How does a binder grip a surface that offers so little to hold? This site on a DUF3168 domain-containing protein from unclassified Rhizobacter is mostly helical and rich in alanine, with some larger hydrophobic residues, arginines and polar groups among them. Our partner for it is a 91-residue minibinder. Every structure and binding verdict here comes from computation, and none from experiment.

The target sequence is: MSIQVNTTHERILQRIDQALQALQAAGTDAAVRVHRGRVDAFGADELPAINIRRSTGQAEAFADMVSRGLMEFELDFHVRGDDWETAADRLHLQAHRAIAVDAGLNTLGRGLRCTRTEPRAEGGDETIGRLTATYQVQALTRGSDLALVS

The starting binder is: SEAEKIAKKIKKQIKKAKSLDDIRKILKKLRKLIKDPDADPDVLEELASKLQLALAAIAIKKGIEIDDPKLMKINQKLLKAFKKIMKLQNQ

The predicted pose of the binder on its target:
């Protein structure tokens, strides 16, 4: 008999993290490193990198999402170079495909979709870019127990 | 135990998987192990997660599209496996 100690929302983020490890395992063009909840700035030697985090949401929008069973999270794609927007777009596509096919995620939630992207870059000797993709997914939770999935 | 030996064998096969056919064969073995009352549901979830990772890595490396019929069929069976494991964990 197993005891579930994580909420469905936390298990969803764990599945996202696990799914994105496929980019490392596939041995694609750049060594991508996946982080969960990174708060420190990335150094150039750590790029490209993906950071997974819960959205900070506005209070009123957050309450509405919770009442509807919606969970919001963000993927930050950190890249460098003059062509950073193309690099971030490619990394986003690979990440999206990895999480879209994750069967374990599909037992915990429904309707996964990217709702917006926000590019941001900082100049210097080399451009450092970040593309933040915001995702929504409907978490499959039972009303009185955040760890149960119906 | 016998269930633990089978689980270790599946784990090793996952590490060596290189094709969708490899994944399909391993998934068949995992689905049989899920029916074994001696199998630990938490070990079963670990195996399913590792198999999902291997499937995703193969799909990415080989450029297999999300709507590929073979990939979709494997995903459907893997989803069923995850659901059965979840039921065992909630008992």
């Amino acid at each position: 008999m197993s005891i579930q100690v994580n909420t469905t929302h936390e298990r969803i983020l764990q599945r996202i993290d696990q799914a994105l490890q496929a980019l490392q395992a596939a041995g694609t063009d750049a060594a991508v490193r996946v982080h969960r909840g990174r708060v420190d700035a990335f150094g150039a030697d750590e790029l490209p990198a993906i950071n997974i985090r819960r959205s900070t949401g506005q209070a009123e929008a957050f309450a509405d999402m919770v009442s509807r069973g919606l969970m919001e999270f963000e993927l930050d794609f950190h890249v460098r170079g003059d062509d950073w927007e193309t690099a971030a777009d490619r990394l986003h596509l690979q990440a999206h495909r990895a999480i879209a096919v994750d069967a374990g995620l599909n037992t915990l939630g429904r309707g996964l979709r990217c709702t917006r992207t926000e590019p941001r870059a900082e100049g210097g000797d080399e451009t450092i870019g970040r593309l933040t993709a915001t995702y929504q997914v409907q978490a499959l939770t039972r009303g009185s127990d955040l760890a149960l999935v119906s | 135990s016998e269930a633990e030996k089978i689980a270790k064998k599946i784990k090793k096969q996952i590490k060596k998987a290189k094709s969708l056919d490899d994944i399909r064969k391993i998934l068949k073995k995992l689905r049989k192990l899920i029916k074994d009352p001696d199998a630990d549901p938490d070990v079963l979830e670990e195996l399913a997660s590792k198999l999902q990772l291997a499937l995703a890595a193969i799909a990415i490396k080989k450029g297999i599209e999300i709507d590929d019929p073979k990939l979709m069929k494997i995903n459907q069976k893997l989803l069923k496996a995850f659901k059965k494991i979840m039921k065992l964990q909630n008992q």

At the outset, binder helix 3 lies along target A22, A25 and A26, while helix 4 covers target A103 to T107. We compare each candidate with the template, the best design so far. Edits always refer to the binder.

We begin with Q52V/I60Y/M86H. Q52 hydrogen-bonds to the backbone of target V101 and A103, I60 rests on target A22 and A26, and M86 meets target V149. Predicted binding is weaker. The calculation finds no reliable arrangement for the complex, so we cannot read new contacts or single out an edit.

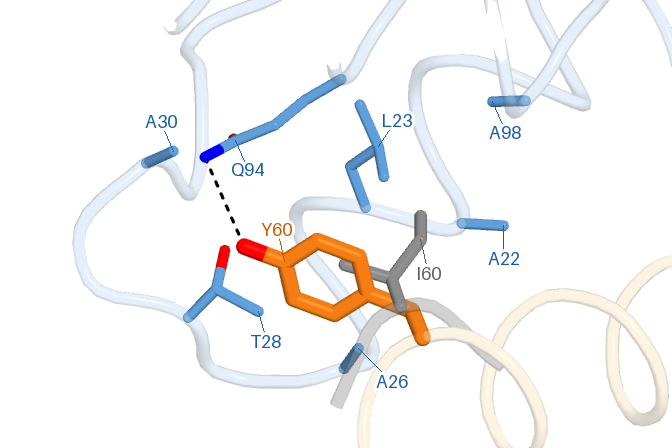
I60Y near target A22, L23 and A26, with the old side chain gray, the new one orange and target residues blue. Here and below, any dashes link polar atoms that lie close in one sampled model; the text counts only contacts that most of the models share.

Next comes Q52G/A57F/Q89Y. Q52 makes those same backbone bonds, A57 faces target A22, A25 and A26, and Q89 only grazes target S2. This candidate is strongly disfavored by the calculation, and its placement is also uncertain. Phenylalanine may crowd the alanines and glycine may loosen the helix, but the effects cannot be separated.

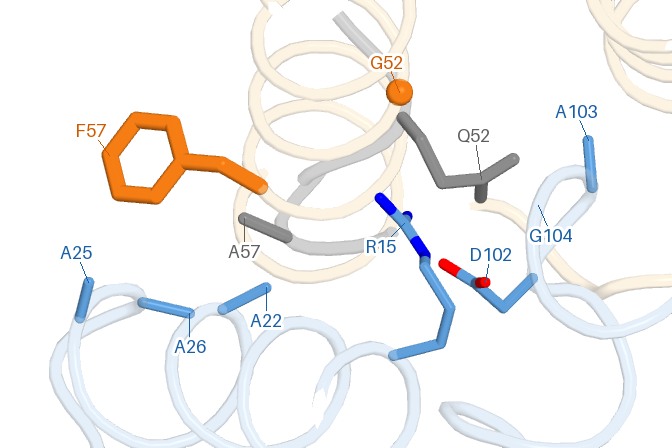
A57F and Q52G, with target A22, A25, A26, D102 and A103.

A57V changes only the alanine facing target A22, A25 and A26. The candidate is predicted to bind more tightly and becomes the template. V57 contacts target A22 and A26, and its neighbors gain too: I60 reaches target L23, K61 target A26, and L79 target A103, although Q52 gives up its packing against that alanine. A little extra hydrocarbon probably fills out the fit against this shallow surface.

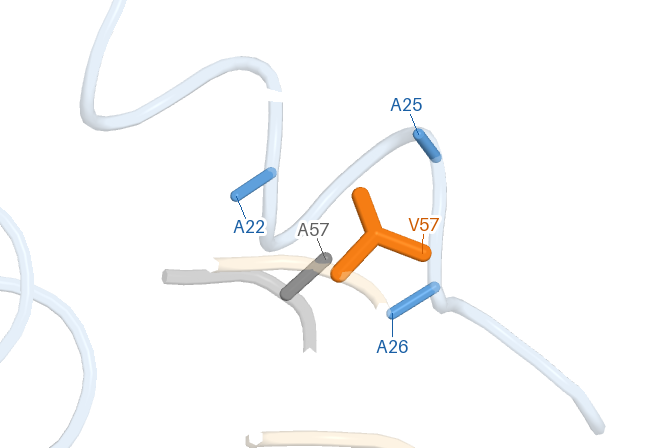
A57V opposite target A22, A25 and A26.

V57W replaces that valine, seated on target A22 and A26, with tryptophan. Predicted binding is much weaker, and no dependable pose emerges. The likely reason is room: alanines keep the target backbone close and cannot swing aside for a large ring. That would fit the phenylalanine candidate too.

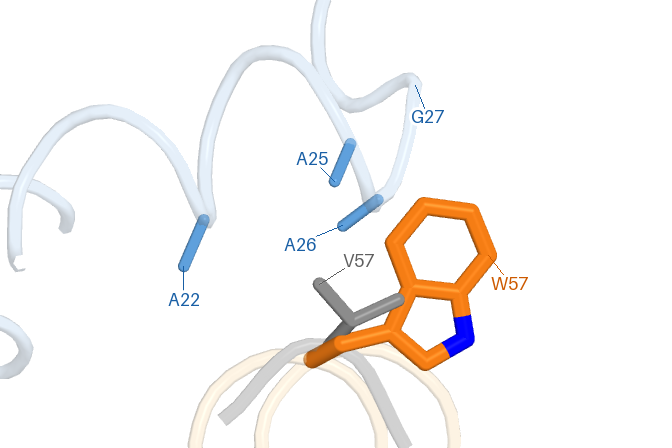
V57W beside target A22, A25, A26 and G27.

Q91L alters the binder's terminal residue, which only brushes target M1. Predicted binding is essentially unchanged, so the template stays. The leucine just skims target R142, presumably too exposed for its hydrophobicity to count.

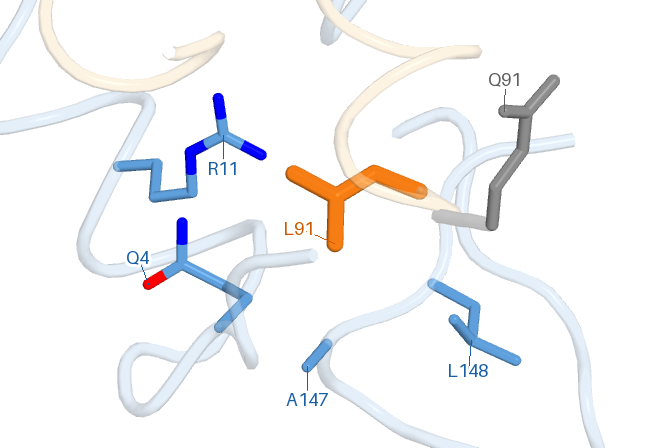
Q91L near target Q4, R11 and L148, with the old binder laid onto the new pose.

With A56M we return to helix 3, where A56 scarcely reaches target A22. The calculation favors this candidate, and we carry it forward. M56 extends to target V101, and binder N75 gains a hydrogen bond to that valine's backbone. A long, flexible side chain seems to span a gap that alanine leaves open.

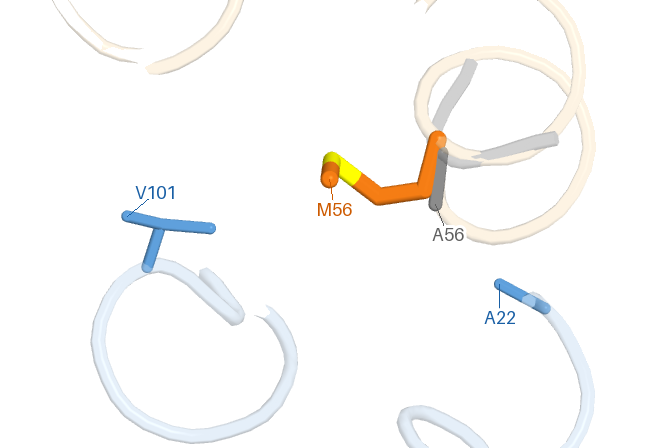
A56M with target A22 and V101.

Now take Q52A/I66V/M86V. In the template, Q52 lies against target D102 and bonds to the backbone of target A103, I66 contacts target R97 and V101, and M86 covers target T107, L108 and V149. Predicted binding is stronger, and all three edits are kept. A52 makes only glancing contact, V66 retains its partners, and V86 holds target T107 and V149. Binder K83 leaves target T107, while target R11 gains a salt bridge from E45 and a hydrogen bond from Q89. Smaller side chains may let the helices settle toward that arginine, though no single edit can take the credit.

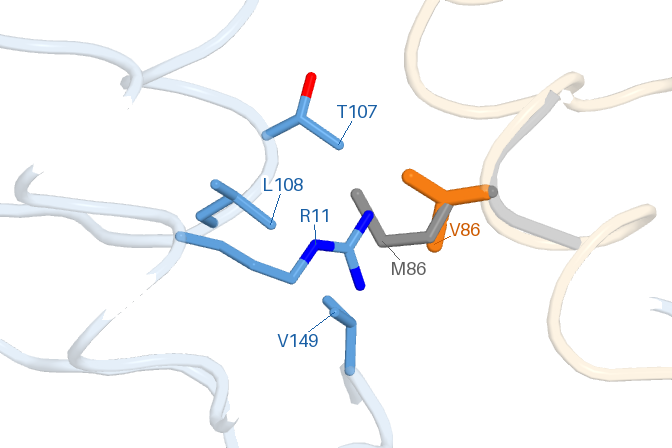
M86V among target R11, T107, L108 and V149.

D42N/L71F pairs two distant positions. D42 hydrogen-bonds to target S2, and L71 has no consistent partner on the target. The pair is predicted to bind more tightly, giving us a new template. N42 loses the hydrogen bond, but F71 reaches target V101, M56 shifts from there to target A22, and K83 returns to target T107. Covering the valine with a ring is a plausible source of the gain, but removing the charge at 42 may also contribute.

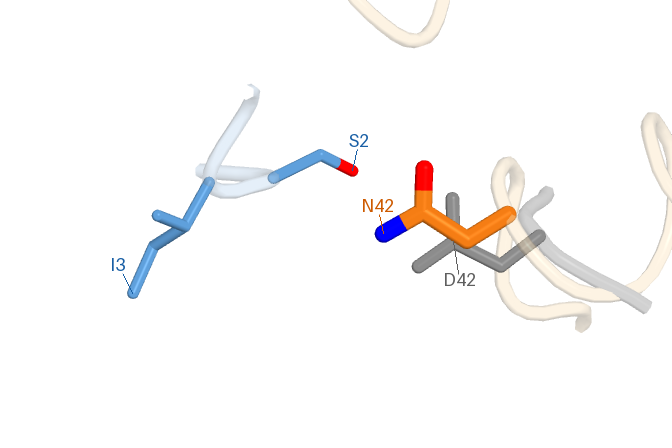
D42N beside target S2 and I3.

Consider I60M/F82L. I60 sits on target A22, L23 and A26, and F82 spreads over target A103, G104 and T107. The candidate is predicted to bind far more weakly. M60 keeps the same partners, whereas L82 retains only target A103, and the links from K83 to target T107 and Q89 to target R11 disappear. Glycine leaves a hollow that a flat ring may cover better than leucine does, although the methionine could share the blame.

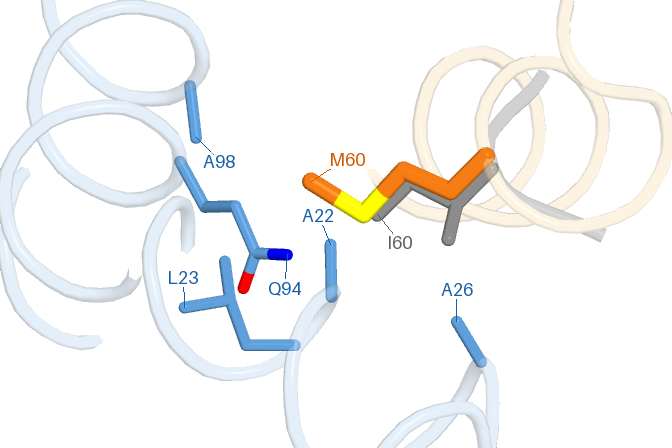
I60M with target A22, L23, A26 and A98.

P41V changes a proline in helix 3 that lies just within reach of target S2. The calculation sees little difference, and we keep the proline. Valine is equally peripheral, apparently with nothing much to bury.

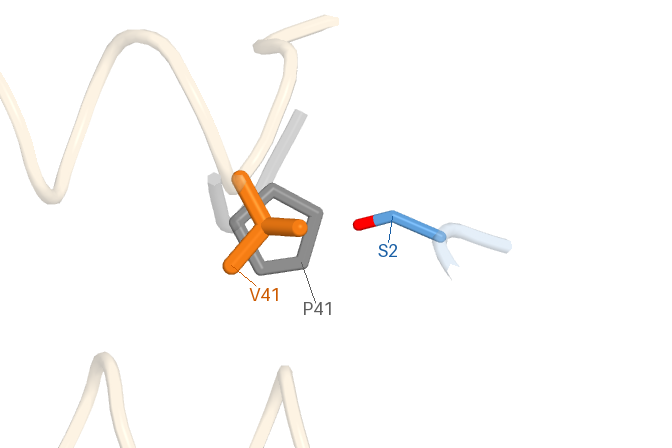
P41V near target S2.

L53F enlarges a residue resting on target Q21 and A22. Predicted binding stays about level, and the template stands. The ring adds target A25 and N42 moves closer to target S2, while K83 loses target T107. These small changes may simply offset one another.

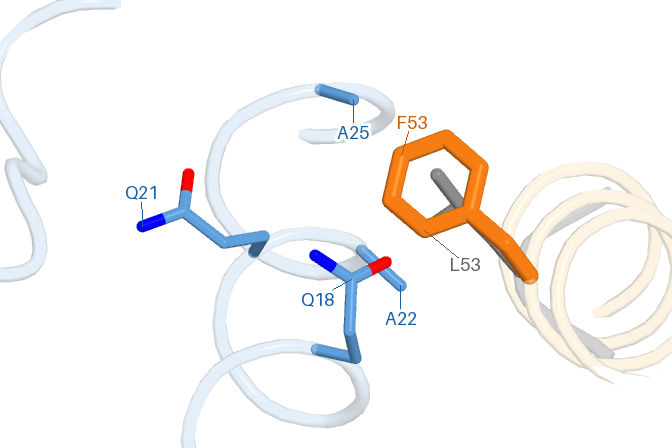
L53F with target Q18, Q21, A22 and A25.

N75S shortens the side chain that hydrogen-bonds to the backbone of target V101. Predicted binding is weaker. The bond is gone, and S75 has only a faint contact with target A103. Serine can donate a hydrogen bond, but it is probably too short to deliver one here.

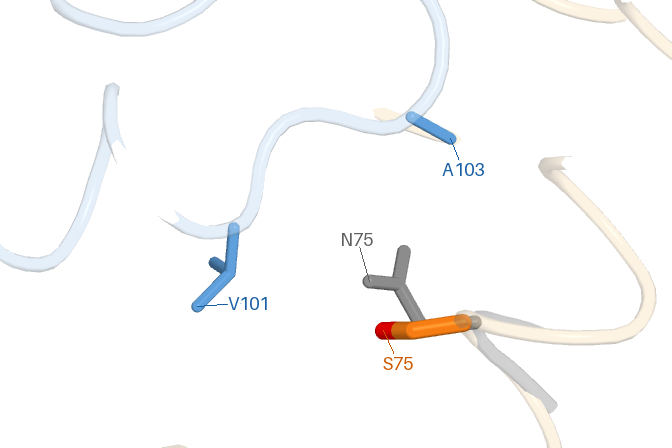
N75S near target V101 and A103.

L53F/N75D revisits both positions, the leucine on target Q21 and A22 and the asparagine bonded to target V101. The calculation disfavors it. F53 again adds target A25 and the backbone of S49 bonds to target Q18, but D75 forms no bond, and K83, Q89 and N90 all lose target contacts. Since L53F alone is neutral, suspicion falls on the aspartate. It has asparagine's length but lacks the amide donor that a backbone carbonyl would need.

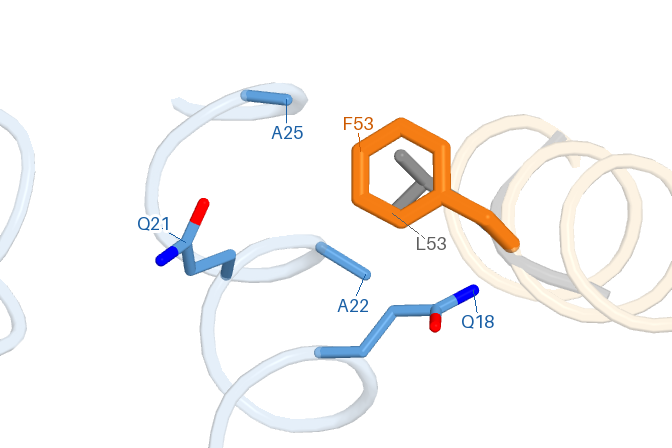
L53F alongside target Q18, Q21, A22 and A25.

F82S removes the ring lying over target A103, G104 and T107. This candidate is predicted to bind more weakly. Serine hardly reaches target A103 and T107, which supports the idea that this patch needs broad, nonpolar cover.

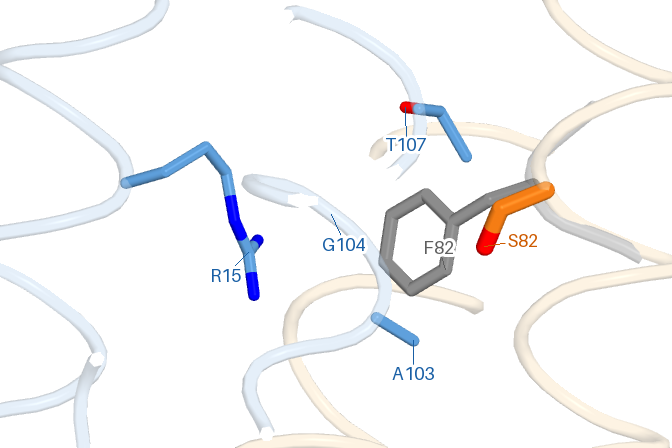
F82S opposite target A103, G104 and T107.

S49D/F82W changes that same ring together with the serine that hydrogen-bonds to target R15. Predicted binding is about the same, and neither edit is kept. D49 forms a salt bridge with target R15, while W82 preserves the ring's contacts and also meets that arginine. The patch appears to accept a larger aromatic, though the two effects could be cancelling.

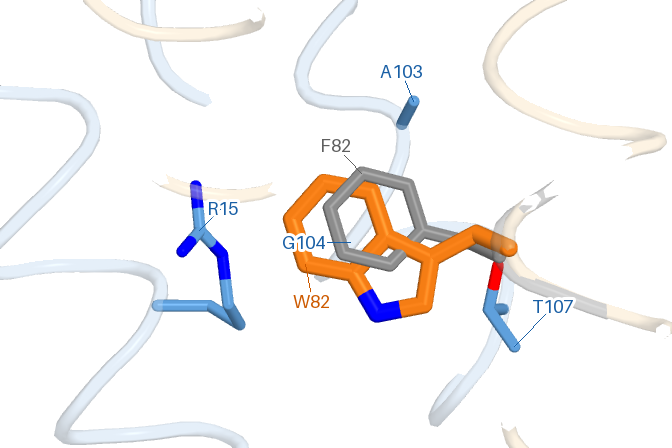
F82W with target R15, A103, G104 and T107.

Q89E puts a charge on the residue that hydrogen-bonds to target R11. The calculation has no clear preference, so glutamine stays. A salt bridge replaces the hydrogen bond, and K83 loses target T107. An exposed ion pair must pay for displacing water, which may leave little net benefit.

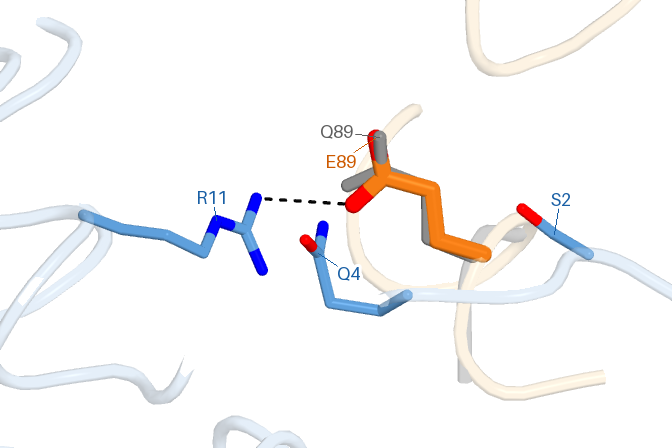
Q89E near target S2, Q4 and R11.

In M56N/V57A/V66I, the template's M56 contacts target A22, V57 target A22 and A26, and V66 target V101. Predicted binding is weaker. N56 makes only marginal contacts, A57 trades target A26 for A25, and I66 keeps target V101. Losing hydrocarbon at 56 and 57 is the likely cost, consistent with the earlier single edits at each.

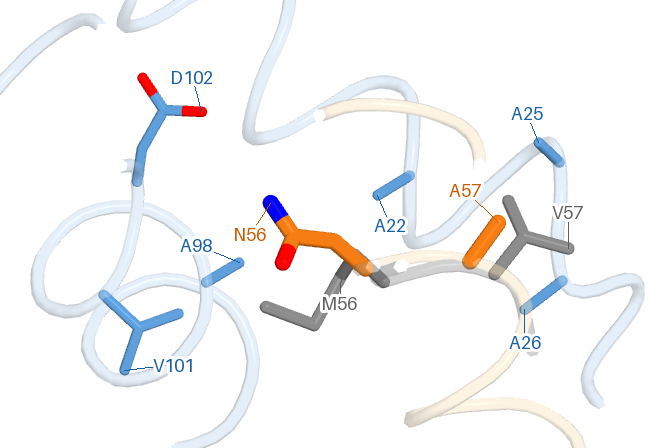
V57A and M56N, with target A22, A25, A26 and V101.

V66D/L78F/N90I changes the valine on target V101, the leucine on target A103, and an asparagine that lies against target L148 and bonds to the backbone of target V149. The combination is disfavored by the calculation. D66 sets a charge against target V101, F78 and L79 draw away from target A103, and I90 loses the backbone bond. Any of these could be responsible.

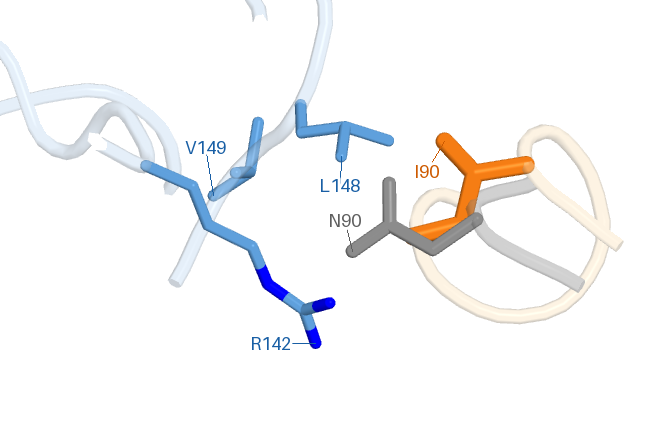
N90I near target R142, L148 and V149.

The best design overall is therefore the template carrying D42N/Q52A/A56M/A57V/I66V/L71F/M86V. Its predicted binding is much stronger than the start's, and its interface is modelled with confidence.

Its sequence is: SEAEKIAKKIKKQIKKAKSLDDIRKILKKLRKLIKDPDADPNVLEELASKLALALMVIAIKKGIEVDDPKFMKINQKLLKAFKKIVKLQNQ

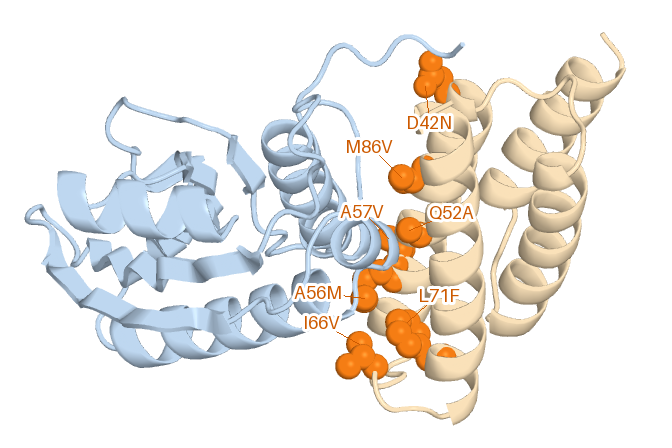
The whole final complex, with the target pale blue, the binder pale orange and side chains that differ from the start as orange spheres.

So what does this target want? Against target A22, L23 and A26, the predictions favor nonpolar side chains of well-matched size: methionine at binder 56, valine at 57 and the original isoleucine at 60, with either leucine or phenylalanine at 53. Around target V101, they favor an amide at 75 for the backbone, and the best design surrounds the valine with V66 and F71. Over target A103, G104 and T107, they favor an aromatic ring at 82, flanked by L78, L79 and V86.

At the edges, E45 and Q89 meet target R11, S49 meets target R15, and N90 bonds to the backbone of target V149. Adding salt bridges at 49 or 89 brings no clear predicted gain, nor does added hydrocarbon at 41 or 91. The predictions argue against a bulky ring at 57, a small polar residue at 82, and a side chain at 75 that cannot reach the target backbone and donate a hydrogen bond to it.